Editing a nanobody against an archaeal nucleotidyltransferase domain protein

The target is a nucleotidyltransferase domain protein from Archaea: MFVVAVAYVKTIAQFKDRLVKEFEDWIESIVLYGSVAKNKTHRNSDIDILLVTRDNDKRLYDKISKIRTKIDLENNTLTSLVHMSSEELERYIKLGSPFVKSVAEEGVILYDSGIFKKFRESLVIKG

The starting nanobody, numbered sequentially along its chain: QVQLVESGGGLVQAGGSLRLSCAASGSNFILQEMGWYRQAPGKQREVVATSLLARFINYADSVKGRFTISRDNDKNTVDLQMNNLKPEDTADYYCRATDYSDPEREYDYWGQGTQVTVSS

Here is the predicted structure of the unmutated complex.
């Protein structure tokens, strides 16, 4: 049994399900990255999530941040949330952001409107 | 609700190979723990291989190096590639999915199974 891995998956699944259920019209993509996505997890590894949204509505982000904190407390996990709008994502893609490229190449797409999958596919074709 | 349908079982000679496939219906596939289990006649059902996030993979000692679990998150399938089959691999093989998204309970879903017979 992967006791540590199960706690991570519980947090990720509960967080993703709550976000999609409550904020579907606002969320464009949820992508897991970092050590958990790459199977390099240590006992105290963060869950690293990129949240891509339609815009930068602070009120909605604050609600999501509270949900993250509650689920982390319940499962004894720590989630690091990086947020950007779809417009900001497209800008970072055009600029060749190493961070966004790394997330696209190595991340696990948990939810996507199509914007992130399209970007990932463009990286495979160029190789 | 998650429905699981296995395929790919059959009769094979010892040393041969088979590929089992499990098609999952329903949402949240990528976050489900997927597994293959087997039950030989007169024996208890045992774990063969499990996959969580396609990265946390575990195999029974008896199949390590011979079997490979893999998943296709676009098609919602989990496969078991079985190489160098032995008569003791003869069993009914079952697909299992465990959903952890409900904070109050875990849900287990099982397929109907597919028969694998390895003759010597």
């Amino acid at each position: 049994m992967f006791v540590v891995a199960v706690a991570y998956v519980k947090t990720i699944a509960q967080f993703k399900d709550r976000l999609v259920k409550e904020f579907e019209d606002w969320i464009e993509s949820i992508v897991l990255y970092g050590s958990v996505a790459k199977n390099k997890t240590h006992r105290n590894s963060d869950i690293d999530i990129l949240l891509v949204t339609r815009d930068n509505d602070k009120r909605l982000y604050d609600k999501i941040s509270k949900i993250r904190t509650k689920i982390d407390l319940e499962n004894n996990t720590l989630t690091s949330l990086v947020h950007m709008s779809s417009e900001e994502l497209e800008r970072y893609i055009k600029l060749g952001s190493p961070f966004v490229k790394s997330v696209a190449e190595e991340g696990v797409i948990l939810y996507d409107s199509g914007i992130f999958k399209k970007f990932r596919e463009s990286l495979v074709i160029k190789g | 609700q998650v429905q699981l349908v296995e395929s790919g079982g059959g009769l094979v000679q010892a040393g041969g190979s088979l590929r089992l496939s499990c098609a999952a219906s329903g949402s949240n596939f990528i976050l489900q723990e997927m597994g293959w289990y087997r039950q030989a006649p007169g024996k208890q059902r045992e774990v063969v291989a499990t996959s969580l996030l396609a990265r946390f993979i575990n195999y029974a000692d008896s199949v390590k190096g011979r079997f490979t679990i893999s998943r296709d998150n676009d098609k919602n399938t989990v496969d078991l590639q079985m190489n160098n089959l032995k008569p003791e691999d003869t069993a009914d093989y079952y697909c299992r999915a465990t959903d952890y998204s409900d904070p109050e309970r875990e849900y287990d879903y099982w397929g109907q199974g597919t028969q694998v017979t390895v003759s010597s």

All structures here are computed, and the effect of each edit is inferred from those predictions rather than measured.

1. The first design makes two edits, N28->E in CDR1 and F56->S in CDR2. N28 hydrogen-bonds to target K16, and F56 rests against target F2 and A5. The pair ranks lower, so the starting nanobody remains the working design. No reliable binding pose emerges. Serine probably cannot cover the nonpolar patch as a phenyl ring does, though either edit could be responsible.

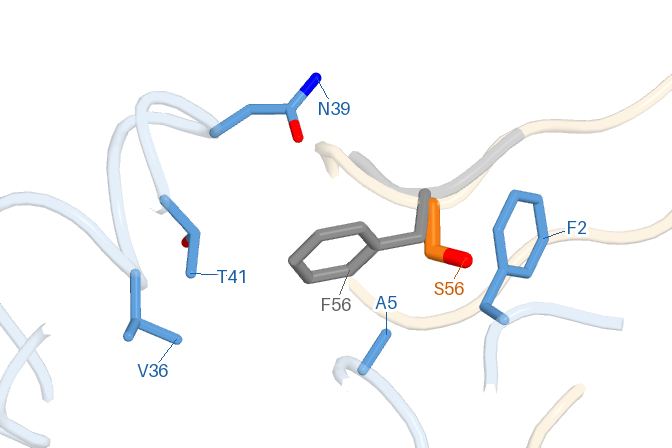
F56->S laid onto the earlier pose, with the old side chain gray, the new one orange, and target F2, A5, V36, N39 and T41 blue. Here and below, any dashes link polar atoms that lie close in one sampled model; only those that persist from model to model count as bonds in the text.

2. I30->L changes a CDR1 residue that leans on target V108. This is expected to hurt and is dropped. The nanobody's placement becomes uncertain. Leucine has the same size but branches differently, so shape may matter here as well as hydrophobicity.

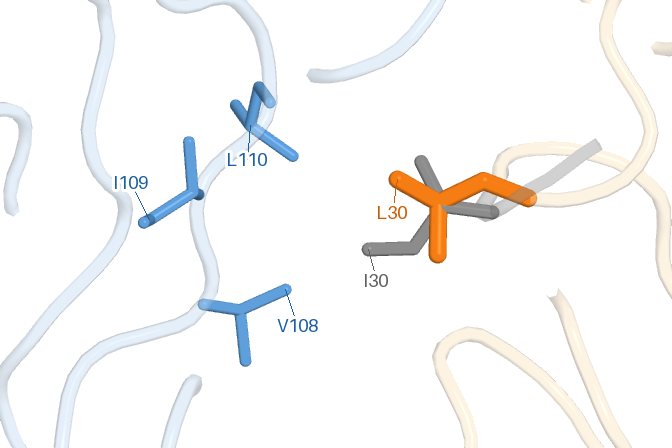
I30->L beside target V108, I109 and L110.

3. In CDR3, Y100->R replaces a ring lying against target V6 and K10. The edit is predicted to impair binding, and tyrosine stays. There is no dependable pose to inspect, but arginine plausibly sacrifices aromatic packing while bringing a positive charge close to a lysine.

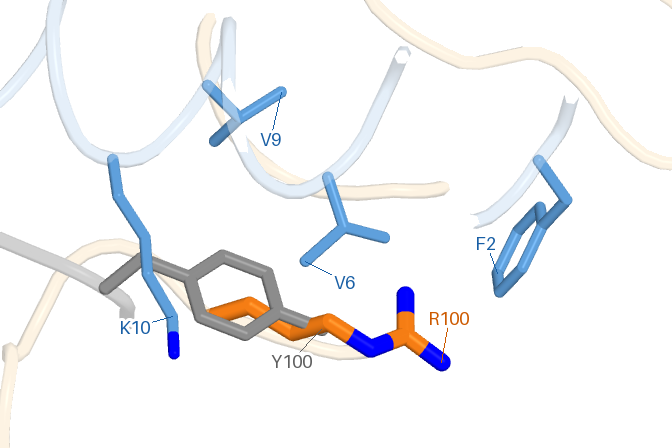
Y100->R with target F2, V6, V9 and K10.

4. Next come R55->K and S101->N. R55, in CDR2, lies along target A37, K38 and N39 and hydrogen-bonds to the A37 backbone. S101, in CDR3, touches target A13 and hydrogen-bonds to D17. The design ranks lower, and neither edit is kept. Its contacts are uncertain. Both edits alter the reach of a hydrogen-bonding group, and either might spoil the fit.

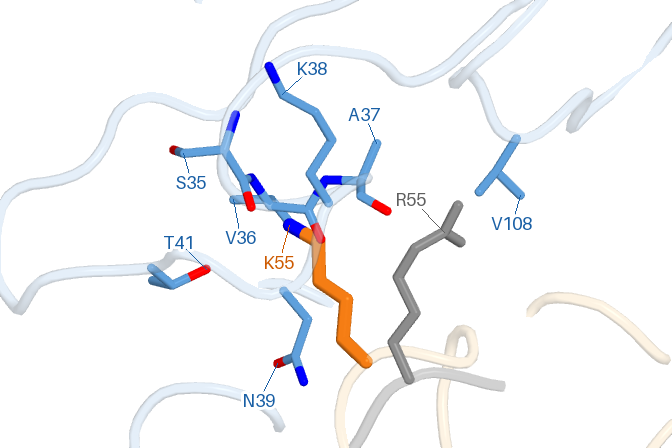
R55->K laid onto the earlier pose, near target A37, K38 and N39.

5. P103->L alters a CDR3 proline that only grazes target Q14. The change is expected to hurt, so proline stays. With the new pose unsettled, contacts do not explain this; proline may help by restricting the loop's shape.

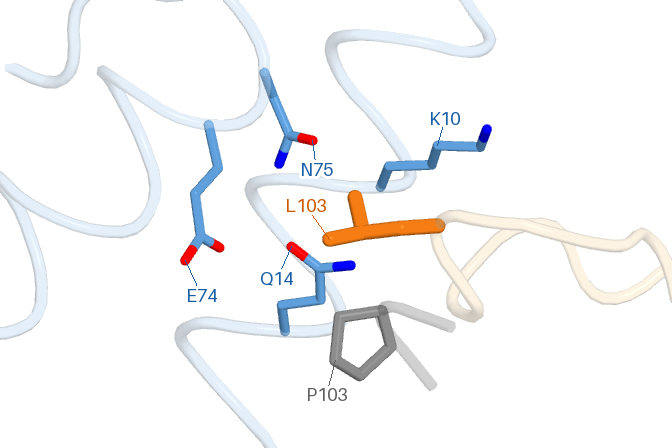
P103->L with target K10, Q14, E74 and N75.

6. Y100->D puts a short acid in place of the ring that meets target V6 and K10. It ranks below the working design and is discarded. The complex cannot be modelled with confidence. Since both charges fare poorly here, the ring's broad packing surface likely counts for more than a possible salt bridge to K10.

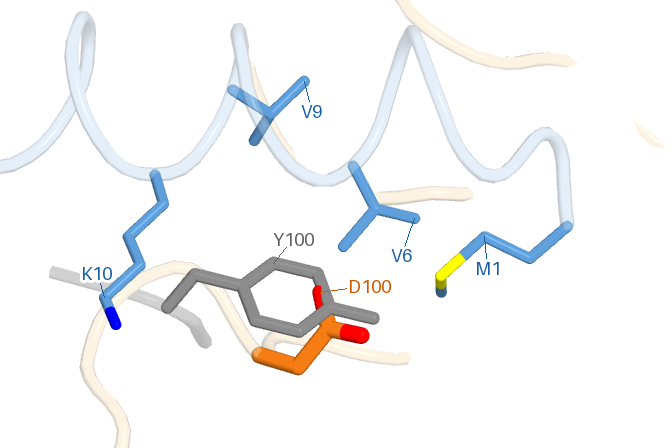
Y100->D with target M1, V6, V9 and K10.

7. I30->T revisits the residue against target V108. Binding is predicted to be impaired, and isoleucine is retained. No clear pose results. Threonine keeps the beta branch but is smaller and polar, which, taken with leucine, suggests a need for both isoleucine's shape and its nonpolar bulk.

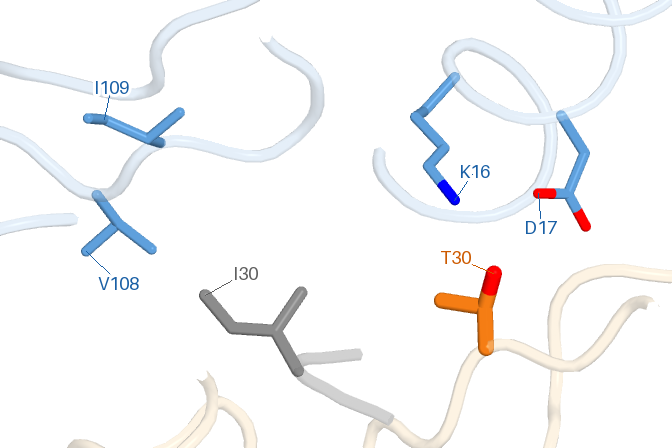
I30->T laid onto the earlier pose, with target K16, D17, V108 and I109.

8. N28->D and S101->L change the hydrogen-bond partners of target K16 and D17, respectively. Together they are expected to hurt, and both are dropped. The new arrangement is uncertain. Leucine's side chain cannot hydrogen-bond to D17, a plausible cost, but its effect cannot be separated from that of the aspartate.

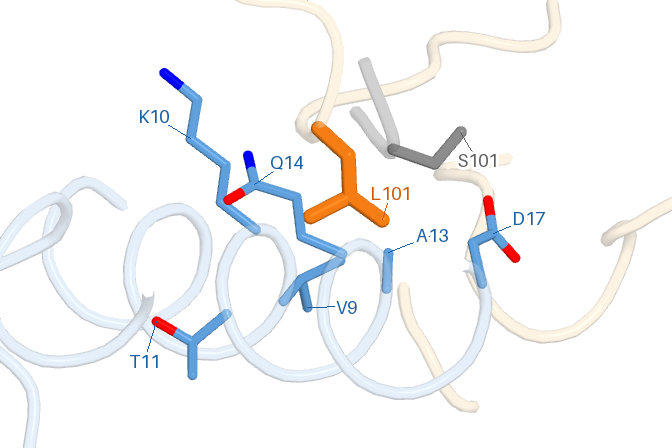
S101->L laid onto the earlier pose, near target A13, Q14 and D17.

9. L52->R changes a CDR2 leucine nestled against A5, V6 and V9 on a target helix. The design ranks lower and is set aside. Arginine cannot be placed reliably, but this nonpolar patch presumably offers nothing to compensate for burying a charge.

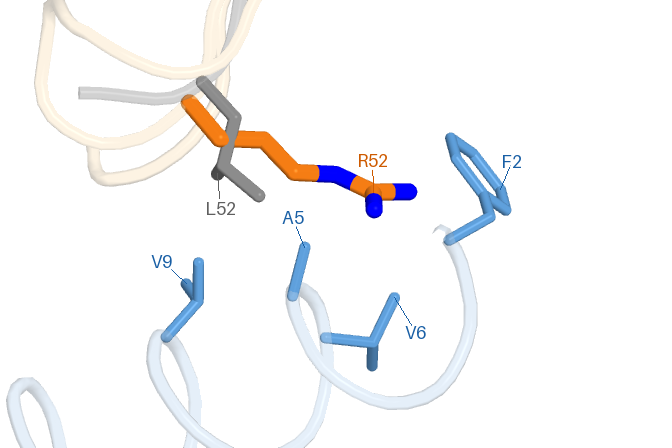
L52->R with target F2, A5, V6 and V9.

10. T98->V edits a CDR3 residue with no consistent target contact. It is predicted to impair binding, so threonine stays. The pose becomes doubtful, for no reason the contacts reveal. Perhaps the hydroxyl, here swapped for a methyl, supports the loop internally.

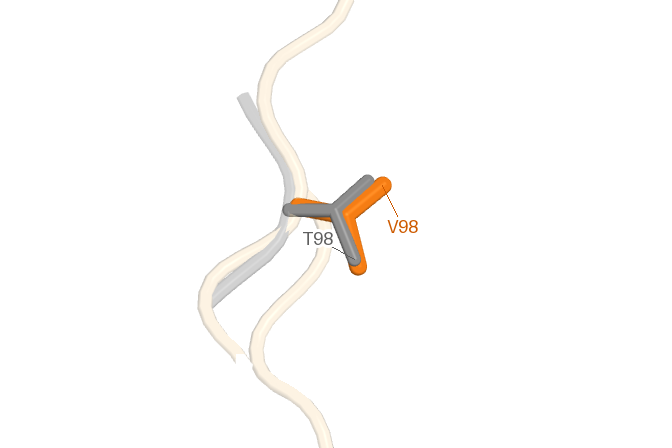
T98->V, with no target residue close enough to draw.

11. L52->A and R55->G trim two CDR2 side chains. L52 meets target A5, V6 and V9, while R55 runs along target A37 to N39. This design ranks higher and becomes the working design. The pose shifts: A52 just brushes target V9, and G55 makes a backbone hydrogen bond to target N39. Binder L53 trades target V9 for I12 and L32, binder A54 gains target V36, and binder L31 loses target I12 and L110. Less bulk may let the loop reseat, though neither edit can be credited alone.

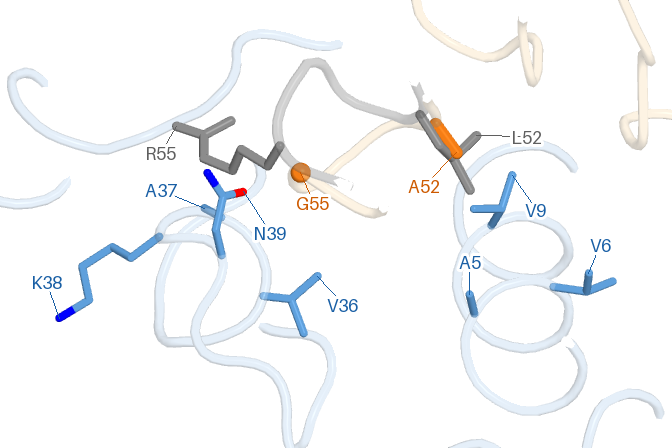
R55->G and L52->A with target A5, V6, V9 and V36 to N39.

12. A54->Q and F56->Q place two glutamines in CDR2. A54 touches target V36, and F56 now spans target A5, Y8, V9 and T41. The design ranks far lower and is discarded. No trustworthy pose remains. Crowding at 54, lost aromatic packing at 56, or both could account for the drop.

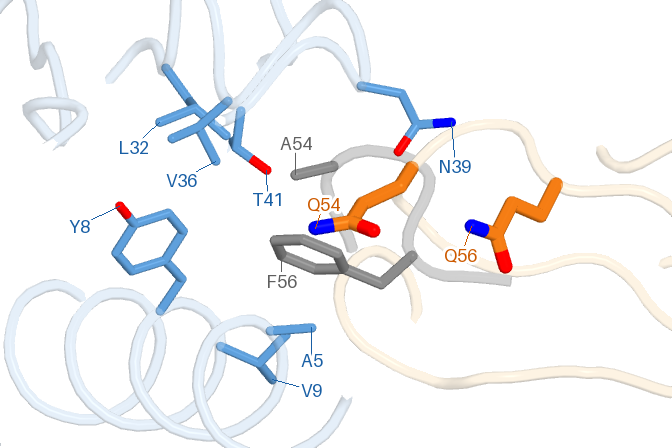
A54->Q and F56->Q near target A5, Y8, V9, V36 and T41.

13. L31->E is paired with F56->L. L31, in CDR1, lies against target A13 and K16, and F56 against target A5, Y8, V9 and T41. The pair is expected to hurt and is not kept. The new contacts are unclear. Glutamate may suit a partly nonpolar site poorly despite the nearby lysine, and leucine may cover less than the ring.

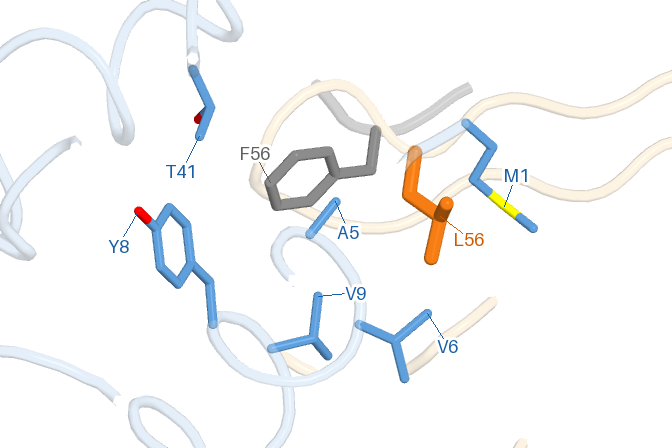
F56->L near target A5, Y8, V9 and T41.

14. A54->G removes the methyl group touching target V36. This is predicted to improve binding greatly, giving a new working design. The G54 backbone hydrogen-bonds to target N39 and T41, including a main-chain to main-chain bond with T41. Binder L31 regains target I12 and L110, while binder F56 loses target V9. Glycine's small size and freedom of backbone angles probably let CDR2 lie directly against the target loop.

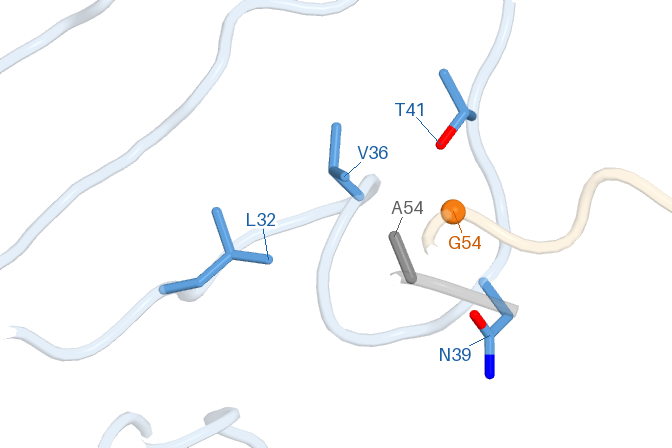
A54->G with target L32, V36, N39 and T41.

15. G54->T adds a branched, polar side chain where the backbone bonds to target N39 and T41. It ranks far lower, and glycine stays. The pose is no longer well defined. The added bulk likely prevents close backbone approach, and a hydroxyl apparently cannot compensate.

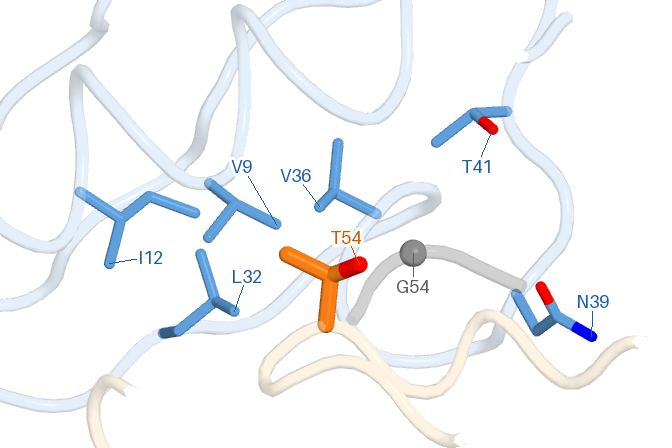
G54->T near target L32, V36, N39 and T41.

16. E33->L replaces a CDR1 glutamate that has no lasting contact with the target. The edit is expected to help and joins the working design. L33 settles against target F2, while binder N58 loses F2 and binder L31 loses target K16. The likely gain is a hydrophobic partner for the aromatic ring in place of a charge.

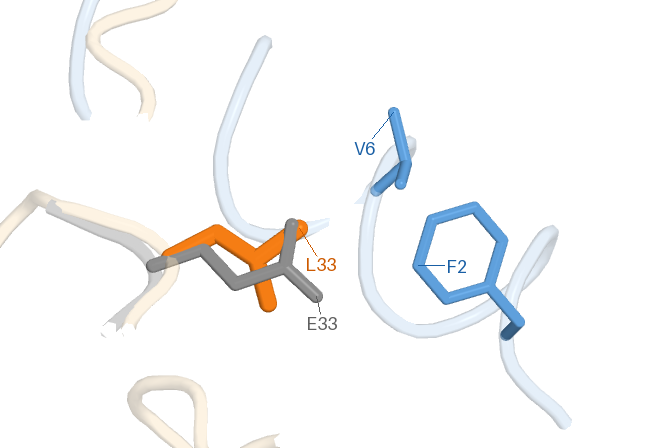
E33->L with target F2 and V6.

17. G54->V puts a branched, nonpolar side chain on the residue bonded to target N39 and T41. It is predicted to impair binding severely and is dropped. V54 touches target A37, but the backbone hydrogen bonds are gone. Binder L53 loses target L32, binder F56 trades target M1 and V4 for V36, and binder L31 regains target K16. Alanine, threonine and valine all trail glycine by a wide margin, suggesting that even a small side chain obstructs the backbone pairing.

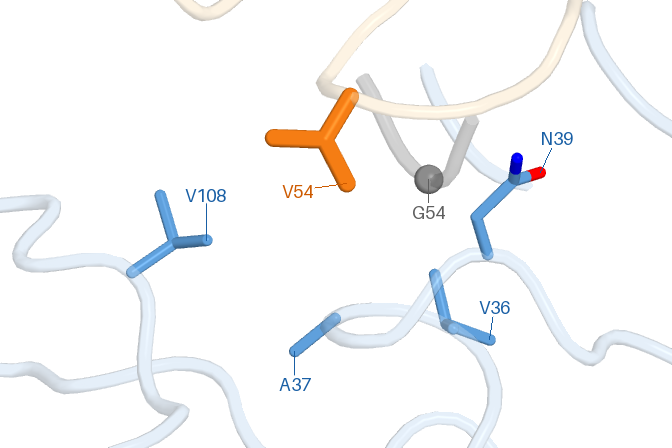
G54->V, with the old binder laid onto the new pose, near target V36, A37, N39 and V108.

The best overall is design 16, which carries E33->L, L52->A, A54->G and R55->G. It ranks far higher than the start, and its interface is predicted with confidence: QVQLVESGGGLVQAGGSLRLSCAASGSNFILQLMGWYRQAPGKQREVVATSALGGFINYADSVKGRFTISRDNDKNTVDLQMNNLKPEDTADYYCRATDYSDPEREYDYWGQGTQVTVSS

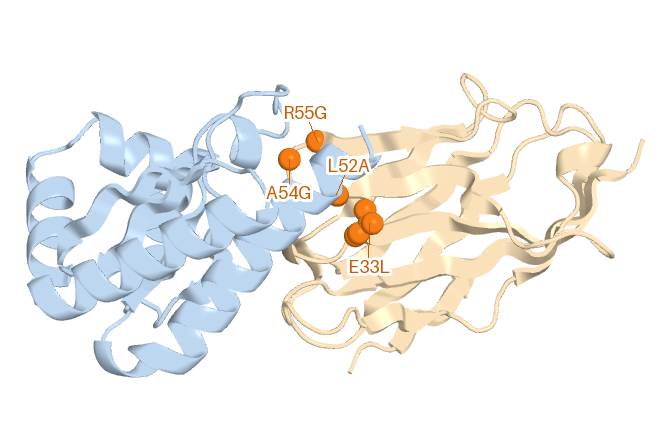
The final complex, with the target pale blue, the binder pale orange and side chains that differ from the start as orange spheres.

Against this target, the predictions favor a CDR2 trimmed enough for its backbone to reach the target loop at N39 and T41. Glycine at binder position 54 is the clearest preference. G55 adds a backbone hydrogen bond, though its benefit is seen only together with A52.

Around that loop, they favor hydrophobic packing. Binder I30 meets target V108, L31 meets target I12, A13 and L110, L33 meets target F2, and L53 meets target L32. Two binder aromatics cover the target's N-terminal region, F56 around V4, A5 and Y8, and Y100 over V6, V9 and K10. Small polar binder residues, N28 and S101, face target K16 and D17. The evidence at binder positions 28, 31, 56 and 101 comes only from paired edits, and L53 is never varied.

The predictions argue against a side chain at binder position 54, a charge at 100, arginine at 52, and leucine or threonine at 30. They also favor leaving binder T98 and P103 alone, even though these make little or no contact with the target.